# A helical minibinder against a Bacillus phage protein

A tyrosine projects from a helix of the target, a Bacillus phage protein, offering a binder both an aromatic ring and a hydroxyl group. Aspartates follow it along the helix, and the site extends to a patch of aliphatic and aromatic side chains.

Target sequence: MPVIRDIQLSFLKVKEHTRNIEALQLTSTSNYDEDISFGKETSSITSLYCRHMPKLRMDYEKGILIHCVDDISLLDEWEKKYRIFPEYMNVFVEYESVKDFPYLSDREKKELALQIVHVEMKRLAVKYDWDIEELEKVKNKILELNYRNEFVYIKKSSPNKKYVCSITCQHEVAYADVYLEIREYRTRRLIKKEKLIREEDMYKMFHHVSEVAWKLNHKVLLMNDKGKTVWMLTFLEKDIPANLVWKIERID

Starting minibinder, 68 residues: MEEALRRLKKDEGYPPRMLLIIYRFLRDFPNITEEQVEKIIETSQDKFRYLLILGILFGEEARERAKR

Predicted structure:
């Protein structure tokens, strides 16, 4: 039985669903457009929750889709639609407050996302006999972090074991920032932190740097998911050893 | 259609929530034409989704033309 690795929220507007293609062509806002923004802008908190949750198992699912529905009594043939991804459990719940989501501040969006995820995960915990106290620890950890979703996703030590190059992400409501960090190997002291890119398509935050390679002890190549070097970092050493300097340049 | 969506998830890493929204669209508009999708792209705040729909229904050349 696999471990749950992913939680996603979606917004399903079923009350004013239109099949009028001309109406969609005349407006920049539709049921389909609002669903994308809601899922995108809640992903910071759902991924943070997943990172801190214990190893949880269902029968065969690896993920959970929580569909927030404006009127759950109007749902129809949903079972057919959800079998596209059989590794995801589909949960349908009614949350009227989701209609106001676009007008919320970033903090309020994070708070609402945590509320929805935590409540629904506790409901599943009753069904699957998960430890609810462990889920409460996840919520409390997120509160202690003040909703900040920051993490290291690549870490590589220099060959001489003096430095560590890390690629980190700060995952926000509307964007994710990808950073380069250079730290001393033994002390973990931060020597250099540089923002590489801000990504607004959250699913692409890891595509910009997928590999880090040291060339000797003074050069680092940052390669994207196509294998191309996109950034190169060159270490510059000065006669005063307390002032370690790195130069980064974008390739192309 | 479902197979194309599963490939997009597996090969391109698109999130399931996005692909399910696309599935709802395609179910609701099974006879949509390339021209109709292109017109929606002109006004949509999320053009990427409709470019993906173009690729699914009408092929990668149609998607690439609409990107320009």

Every structure and binding effect described here is a computational prediction, not a measurement.

The tyrosine is the target's Y32, and binder residues F25, D28, F29 and R49 initially gather around it. The binder's first two helices also cover target residues L65, I84, F85 and Y88. Each candidate is made from, and compared with, the incumbent, the best design so far. All swaps are in the binder.

## R49A

R49A, in helix 4, is predicted to strengthen binding greatly. The arginine touches the target's Y32, D33 and I36, with a hydrogen bond to the Y32 backbone and a salt bridge to D33. Alanine keeps only the I36 contact. These losses do not explain the gain, though confining a long, charged side chain here may cost more than its bonds repay. This candidate becomes the incumbent.

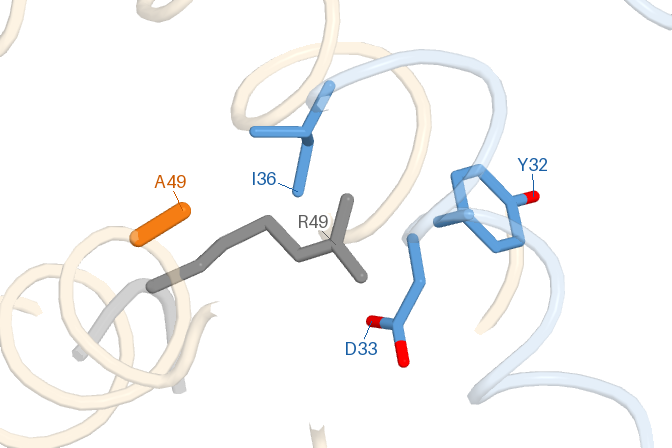
R49A, with the old side chain in gray, the new one in orange, and target residues Y32, D33 and I36 in blue. Here and below, any dashes link polar atoms that lie close in one sampled model; the text counts only contacts that most of the models share.

## Y14F and F29I

Together, the loop swaps Y14F and F29I are predicted to be strongly deleterious. In the incumbent, Y14 rests against the target's Y203, and F29 against its I21 and Y32. The candidate lacks a hydroxyl at one position and a ring at the other, but it cannot be placed reliably on the target, and neither swap can be singled out. Both are dropped.

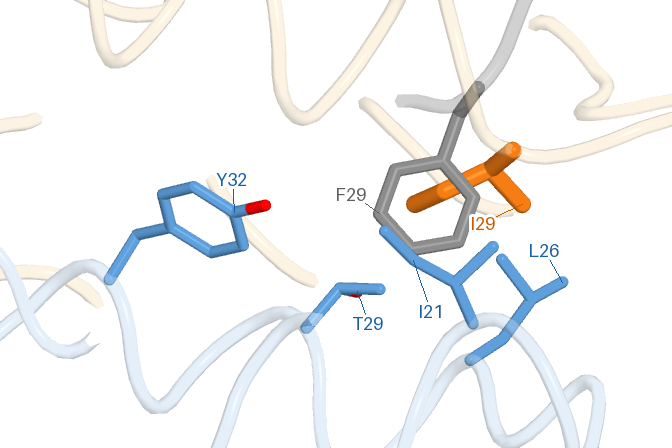
F29I, overlaid on the incumbent's pose, near target residues I21, L26, T29 and Y32.

## D28M

D28M, in helix 2, is predicted to weaken binding sharply. Aspartate touches the target's I21 and hydrogen-bonds to Y32, whereas methionine lies against the target's H17. A thioether is a poor substitute for a carboxylate as an acceptor, so the lost bond is a likely cause. D28 stays.

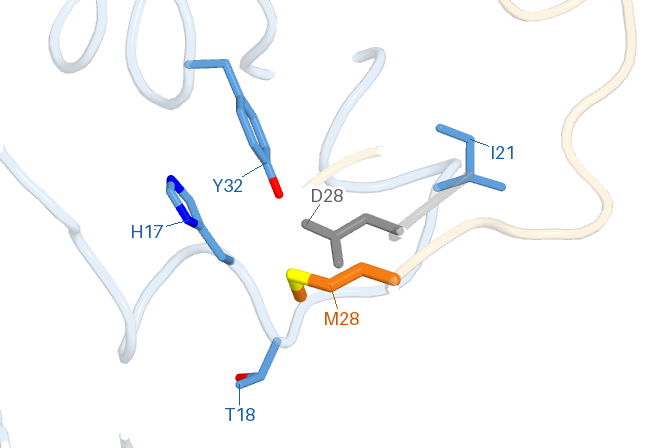
D28M among target residues H17, T18, I21 and Y32.

## R24V

A large loss of binding is also predicted for R24V, one turn earlier in helix 2. Arginine reaches the target's E79 to form a salt bridge, while the short, uncharged valine only grazes the target's H17 and Y32. Reach and positive charge probably both matter, and the arginine is retained.

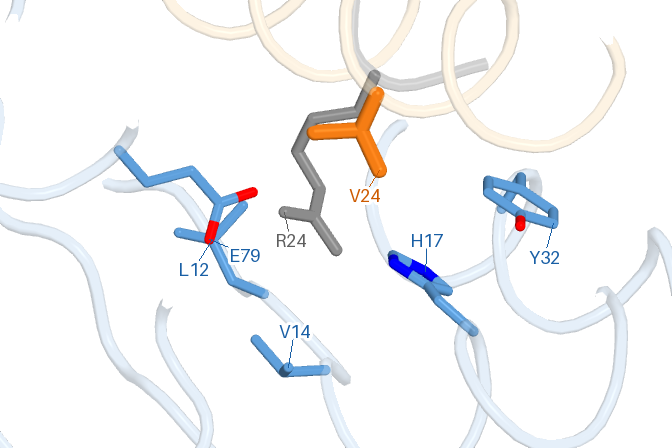
R24V with target residues L12, V14, H17, Y32 and E79.

## P16W

At the start of helix 2, P16W is predicted to be highly deleterious. Proline nestles against the target's L65, F85 and Y88. With tryptophan, no dependable arrangement of the complex emerges, so its contacts are unknown. The patch may suit a compact, rigid ring better than a broad indole. The incumbent stands.

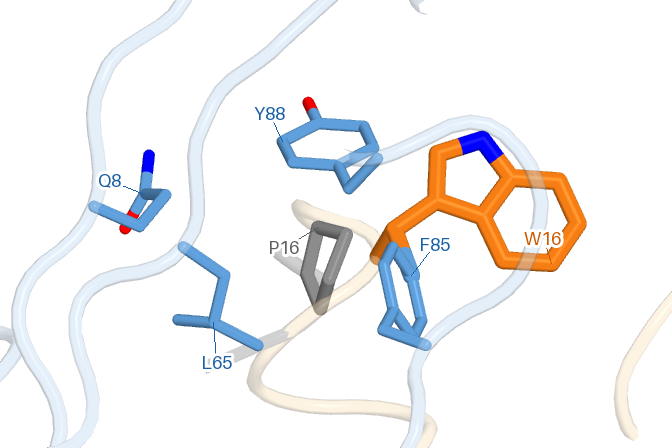
P16W beside target residues Q8, L65, F85 and Y88.

## R17G

The neighboring swap R17G is predicted to weaken binding severely. Arginine lies against the target's Q8 and G39 and hydrogen-bonds to the G39 backbone. Glycine preserves only a main-chain hydrogen bond to Q8, and elsewhere the binder's Y50 loses its bond to the target's D33. Lost packing and a more flexible helix could both contribute. The swap is discarded.

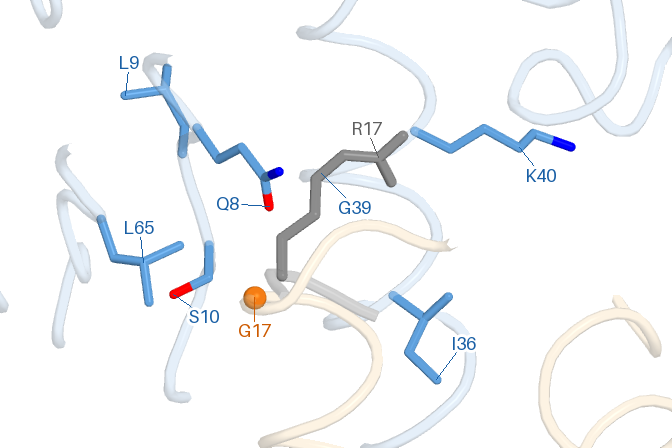
R17G, with target residues including Q8, G39 and K40.

## F29I and Y50I

Pairing F29I with Y50I, in helix 4, is predicted to be deleterious. Position 29 keeps the target's I21 but exchanges Y32 for L24. Position 50 gives up a hydrogen bond to the target's D33 and contact with I36, meeting L26 instead. The binder shifts as a whole, and its D28 and S44 lose their hydrogen bonds to the target's Y32 and D33. This polar disruption may explain the result, although the swaps' shares cannot be separated. Neither is kept.

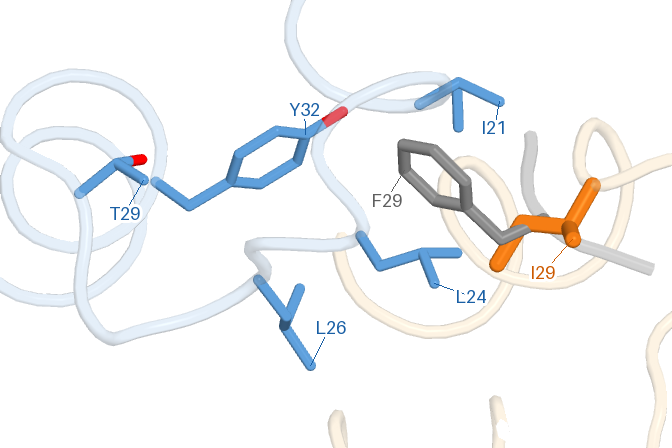
F29I alongside target residues I21, L24, L26, T29 and Y32.

## Y50F

On its own, Y50F is predicted to weaken binding. Phenylalanine sits against the target's Y32 and D33 but lacks the hydroxyl that tyrosine uses to bond to D33. Both replacements at position 50 forfeit that bond, suggesting that hydrophobic bulk alone is insufficient. Y50 remains.

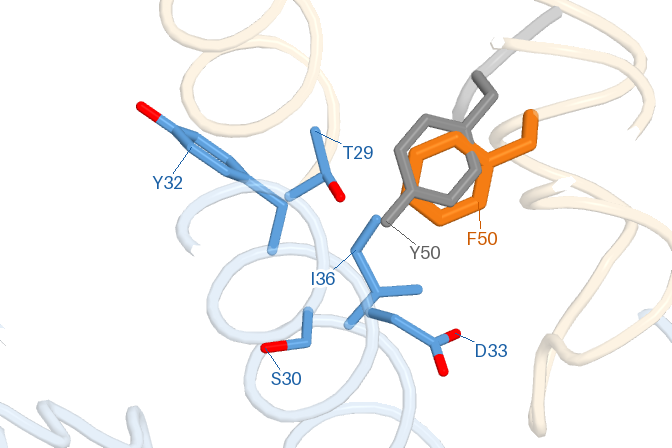
Y50F near target residues T29, S30, Y32, D33 and I36.

## P16L

Much weaker binding is predicted for P16L. Leucine meets the same target residues as proline, L65, F85 and Y88, so the local contacts offer no explanation. Nearby, the binder's Y14 parts from the target's Y203. As with tryptophan, a larger residue without proline's backbone constraint may change how helix 2 seats. Proline is retained.

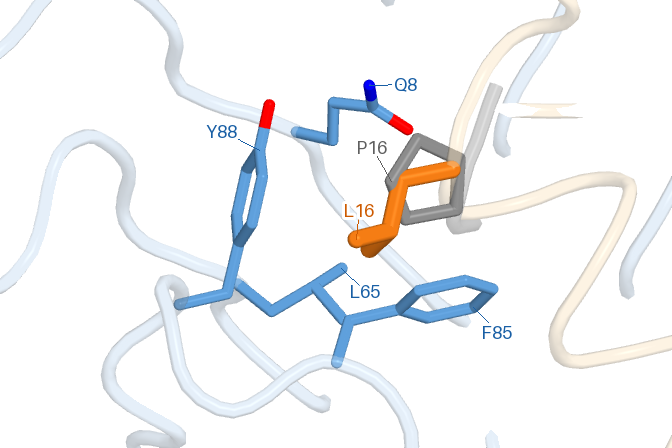
P16L facing target residues Q8, L65, F85 and Y88.

## R17S

R17S is predicted to be roughly neutral. Serine loses arginine's contacts with the target's G39, but it keeps both the packing and the main-chain bond to Q8, and adds a side-chain hydrogen bond to that glutamine. Read beside R17G, this suggests that length and charge are dispensable if a side chain still engages Q8 or restrains the backbone. The incumbent keeps R17.

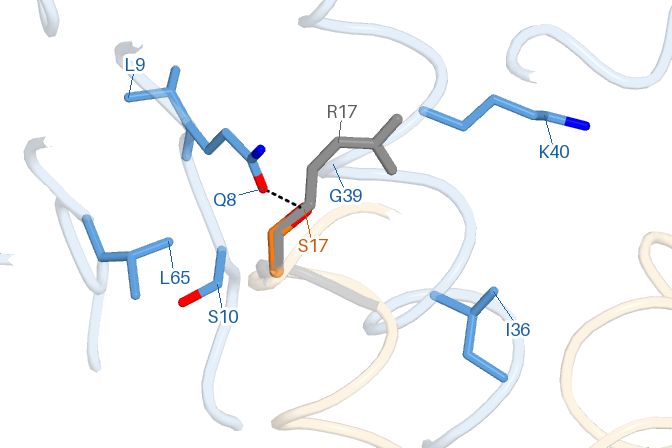
R17S, with target residues including Q8, S10 and G39.

## F48E

In helix 4, F48E is predicted to be beneficial. Phenylalanine leans on the target's Y203, while glutamate merely brushes Y203 and K204. Elsewhere, binder residues L20, I32 and D46 gain contacts with the target's L65, L26 and I36, respectively. Removing the ring may let the binder settle more closely, and the lysine may weakly attract the new carboxylate. F48E is carried forward.

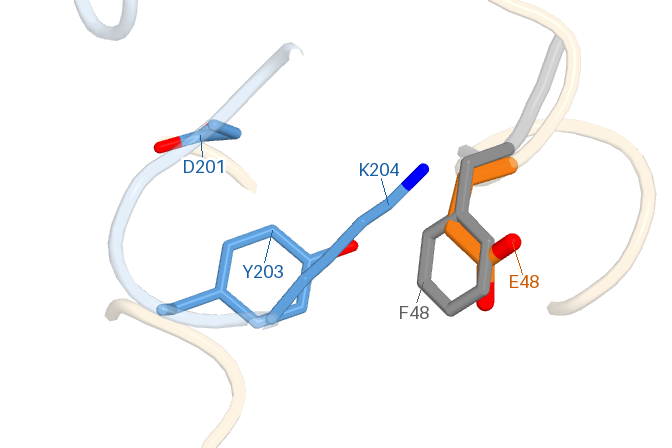
F48E next to target residues D201, Y203 and K204.

## Q36M and D46N

The combination of Q36M, in helix 3, and D46N, in the following loop, is predicted to strengthen binding. Glutamine touches the target's L26, whereas methionine finds no lasting partner. Aspartate forms a salt bridge with the target's K40 but also lies near the like-charged E200. Asparagine preserves contact with the target's I36 and hydrogen-bonds to S37, K40 and the D33 backbone.

A neutral amide can both donate and accept hydrogen bonds without repelling E200. That is a plausible source of the gain, but neither swap is tested alone. Both enter the incumbent.

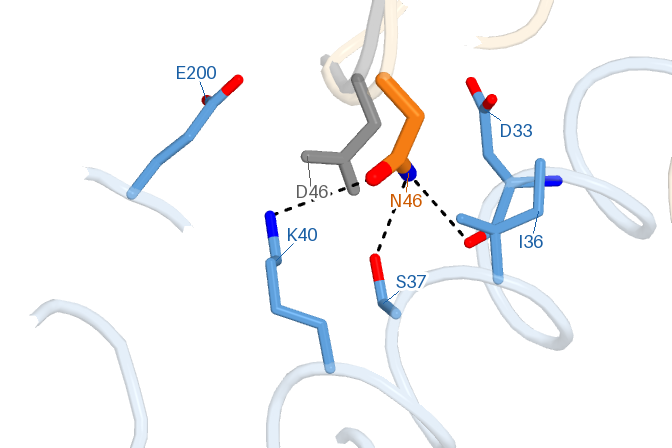
D46N amid target residues D33, I36, S37, K40 and E200.

## E2Q and K9N

Two swaps in helix 1, E2Q and K9N, are together predicted to leave binding about the same. Glutamine retains glutamate's hydrogen bond and packing with the target's Y82 but loses I84. Asparagine keeps the target's F85 while giving up lysine's Y88 contact and E87 salt bridge. That bridge appears expendable, at least in this pairing. The incumbent is unchanged.

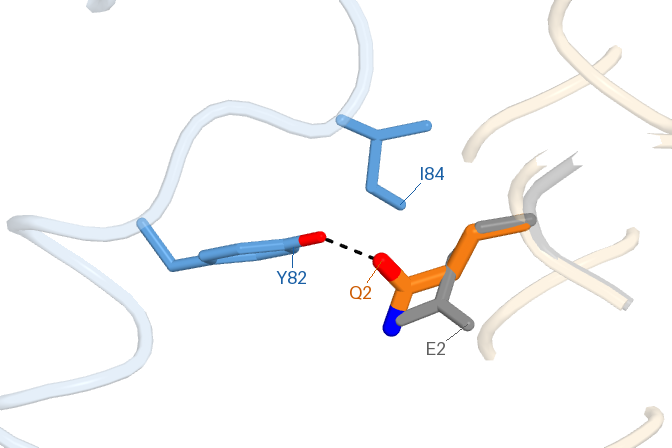
E2Q beside target residues Y82 and I84.

## L20I

Little change in binding is predicted for L20I, in helix 2. Leucine covers the target's I84 and F85, while isoleucine keeps I84 and trades F85 for L65 and H67. This largely nonpolar surface seems to accommodate either branching pattern. L20 stays.

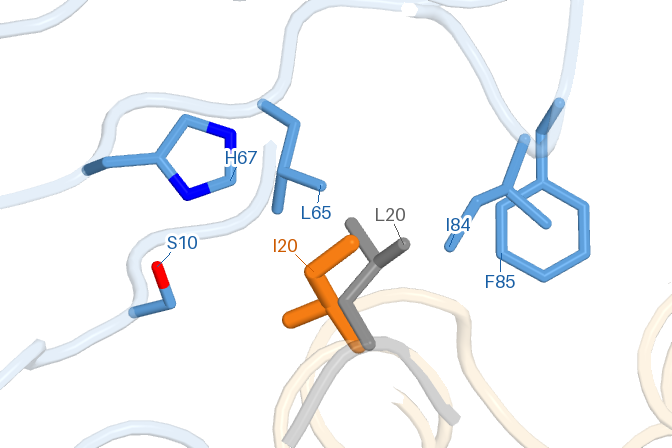
L20I with target residues S10, L65, H67, I84 and F85.

## P16L and F29T

Combining P16L, in helix 2, with the loop swap F29T is predicted to weaken binding greatly. In the incumbent, P16 sits against the target's L65, F85 and Y88, and F29 against its I21 and Y32. The candidate's position on the target is too uncertain for new contacts to be assigned. Because P16L alone is already predicted to be strongly deleterious, it could account for the result, and the effect of a small, polar threonine at position 29 remains unknown. Neither swap is carried forward.

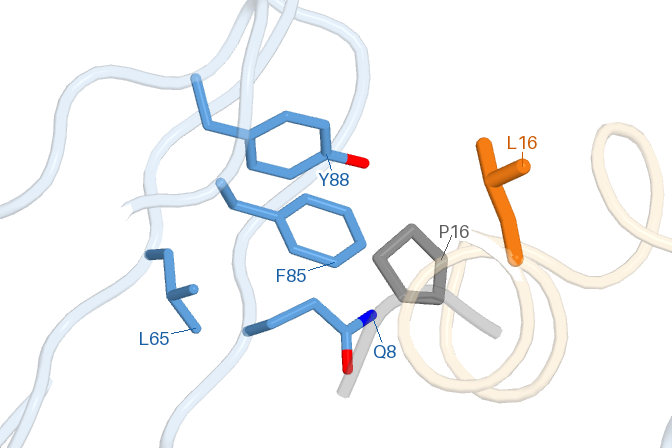
P16L near target residues Q8, L65, F85 and Y88.

## The final design and what the target favors

The best design overall carries Q36M, D46N, F48E and R49A. It is predicted to bind much more strongly than the start, and its interface is modelled with confidence.

Final sequence: MEEALRRLKKDEGYPPRMLLIIYRFLRDFPNITEEMVEKIIETSQNKEAYLLILGILFGEEARERAKR

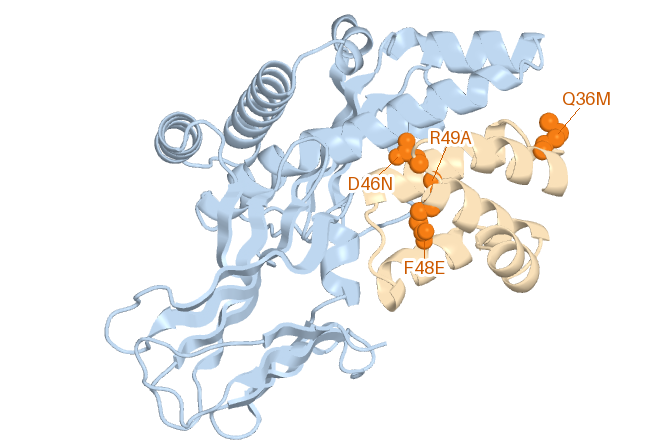
The final complex, with the target in pale blue, the binder in pale orange, and side chains that differ from the start as orange spheres.

Against the target's nonpolar patch around F85, the predictions favor proline at binder position 16 and either leucine or isoleucine at 20. Position 17 can engage the target's Q8 with arginine or serine. The preferred polar pairings join the binder's R24 to the target's E79, D28 to Y32, and Y50 to D33. The binder's Y14 and F29 are prudent to keep, although they are changed only in combinations.

The predictions also favor a small residue at binder position 49, glutamate over phenylalanine at 48, and a neutral amide at 46, the last assessed only alongside M36. They argue against bulkier residues at 16, glycine at 17, arginine at 49, and nonpolar replacements at 24, 28 or 50.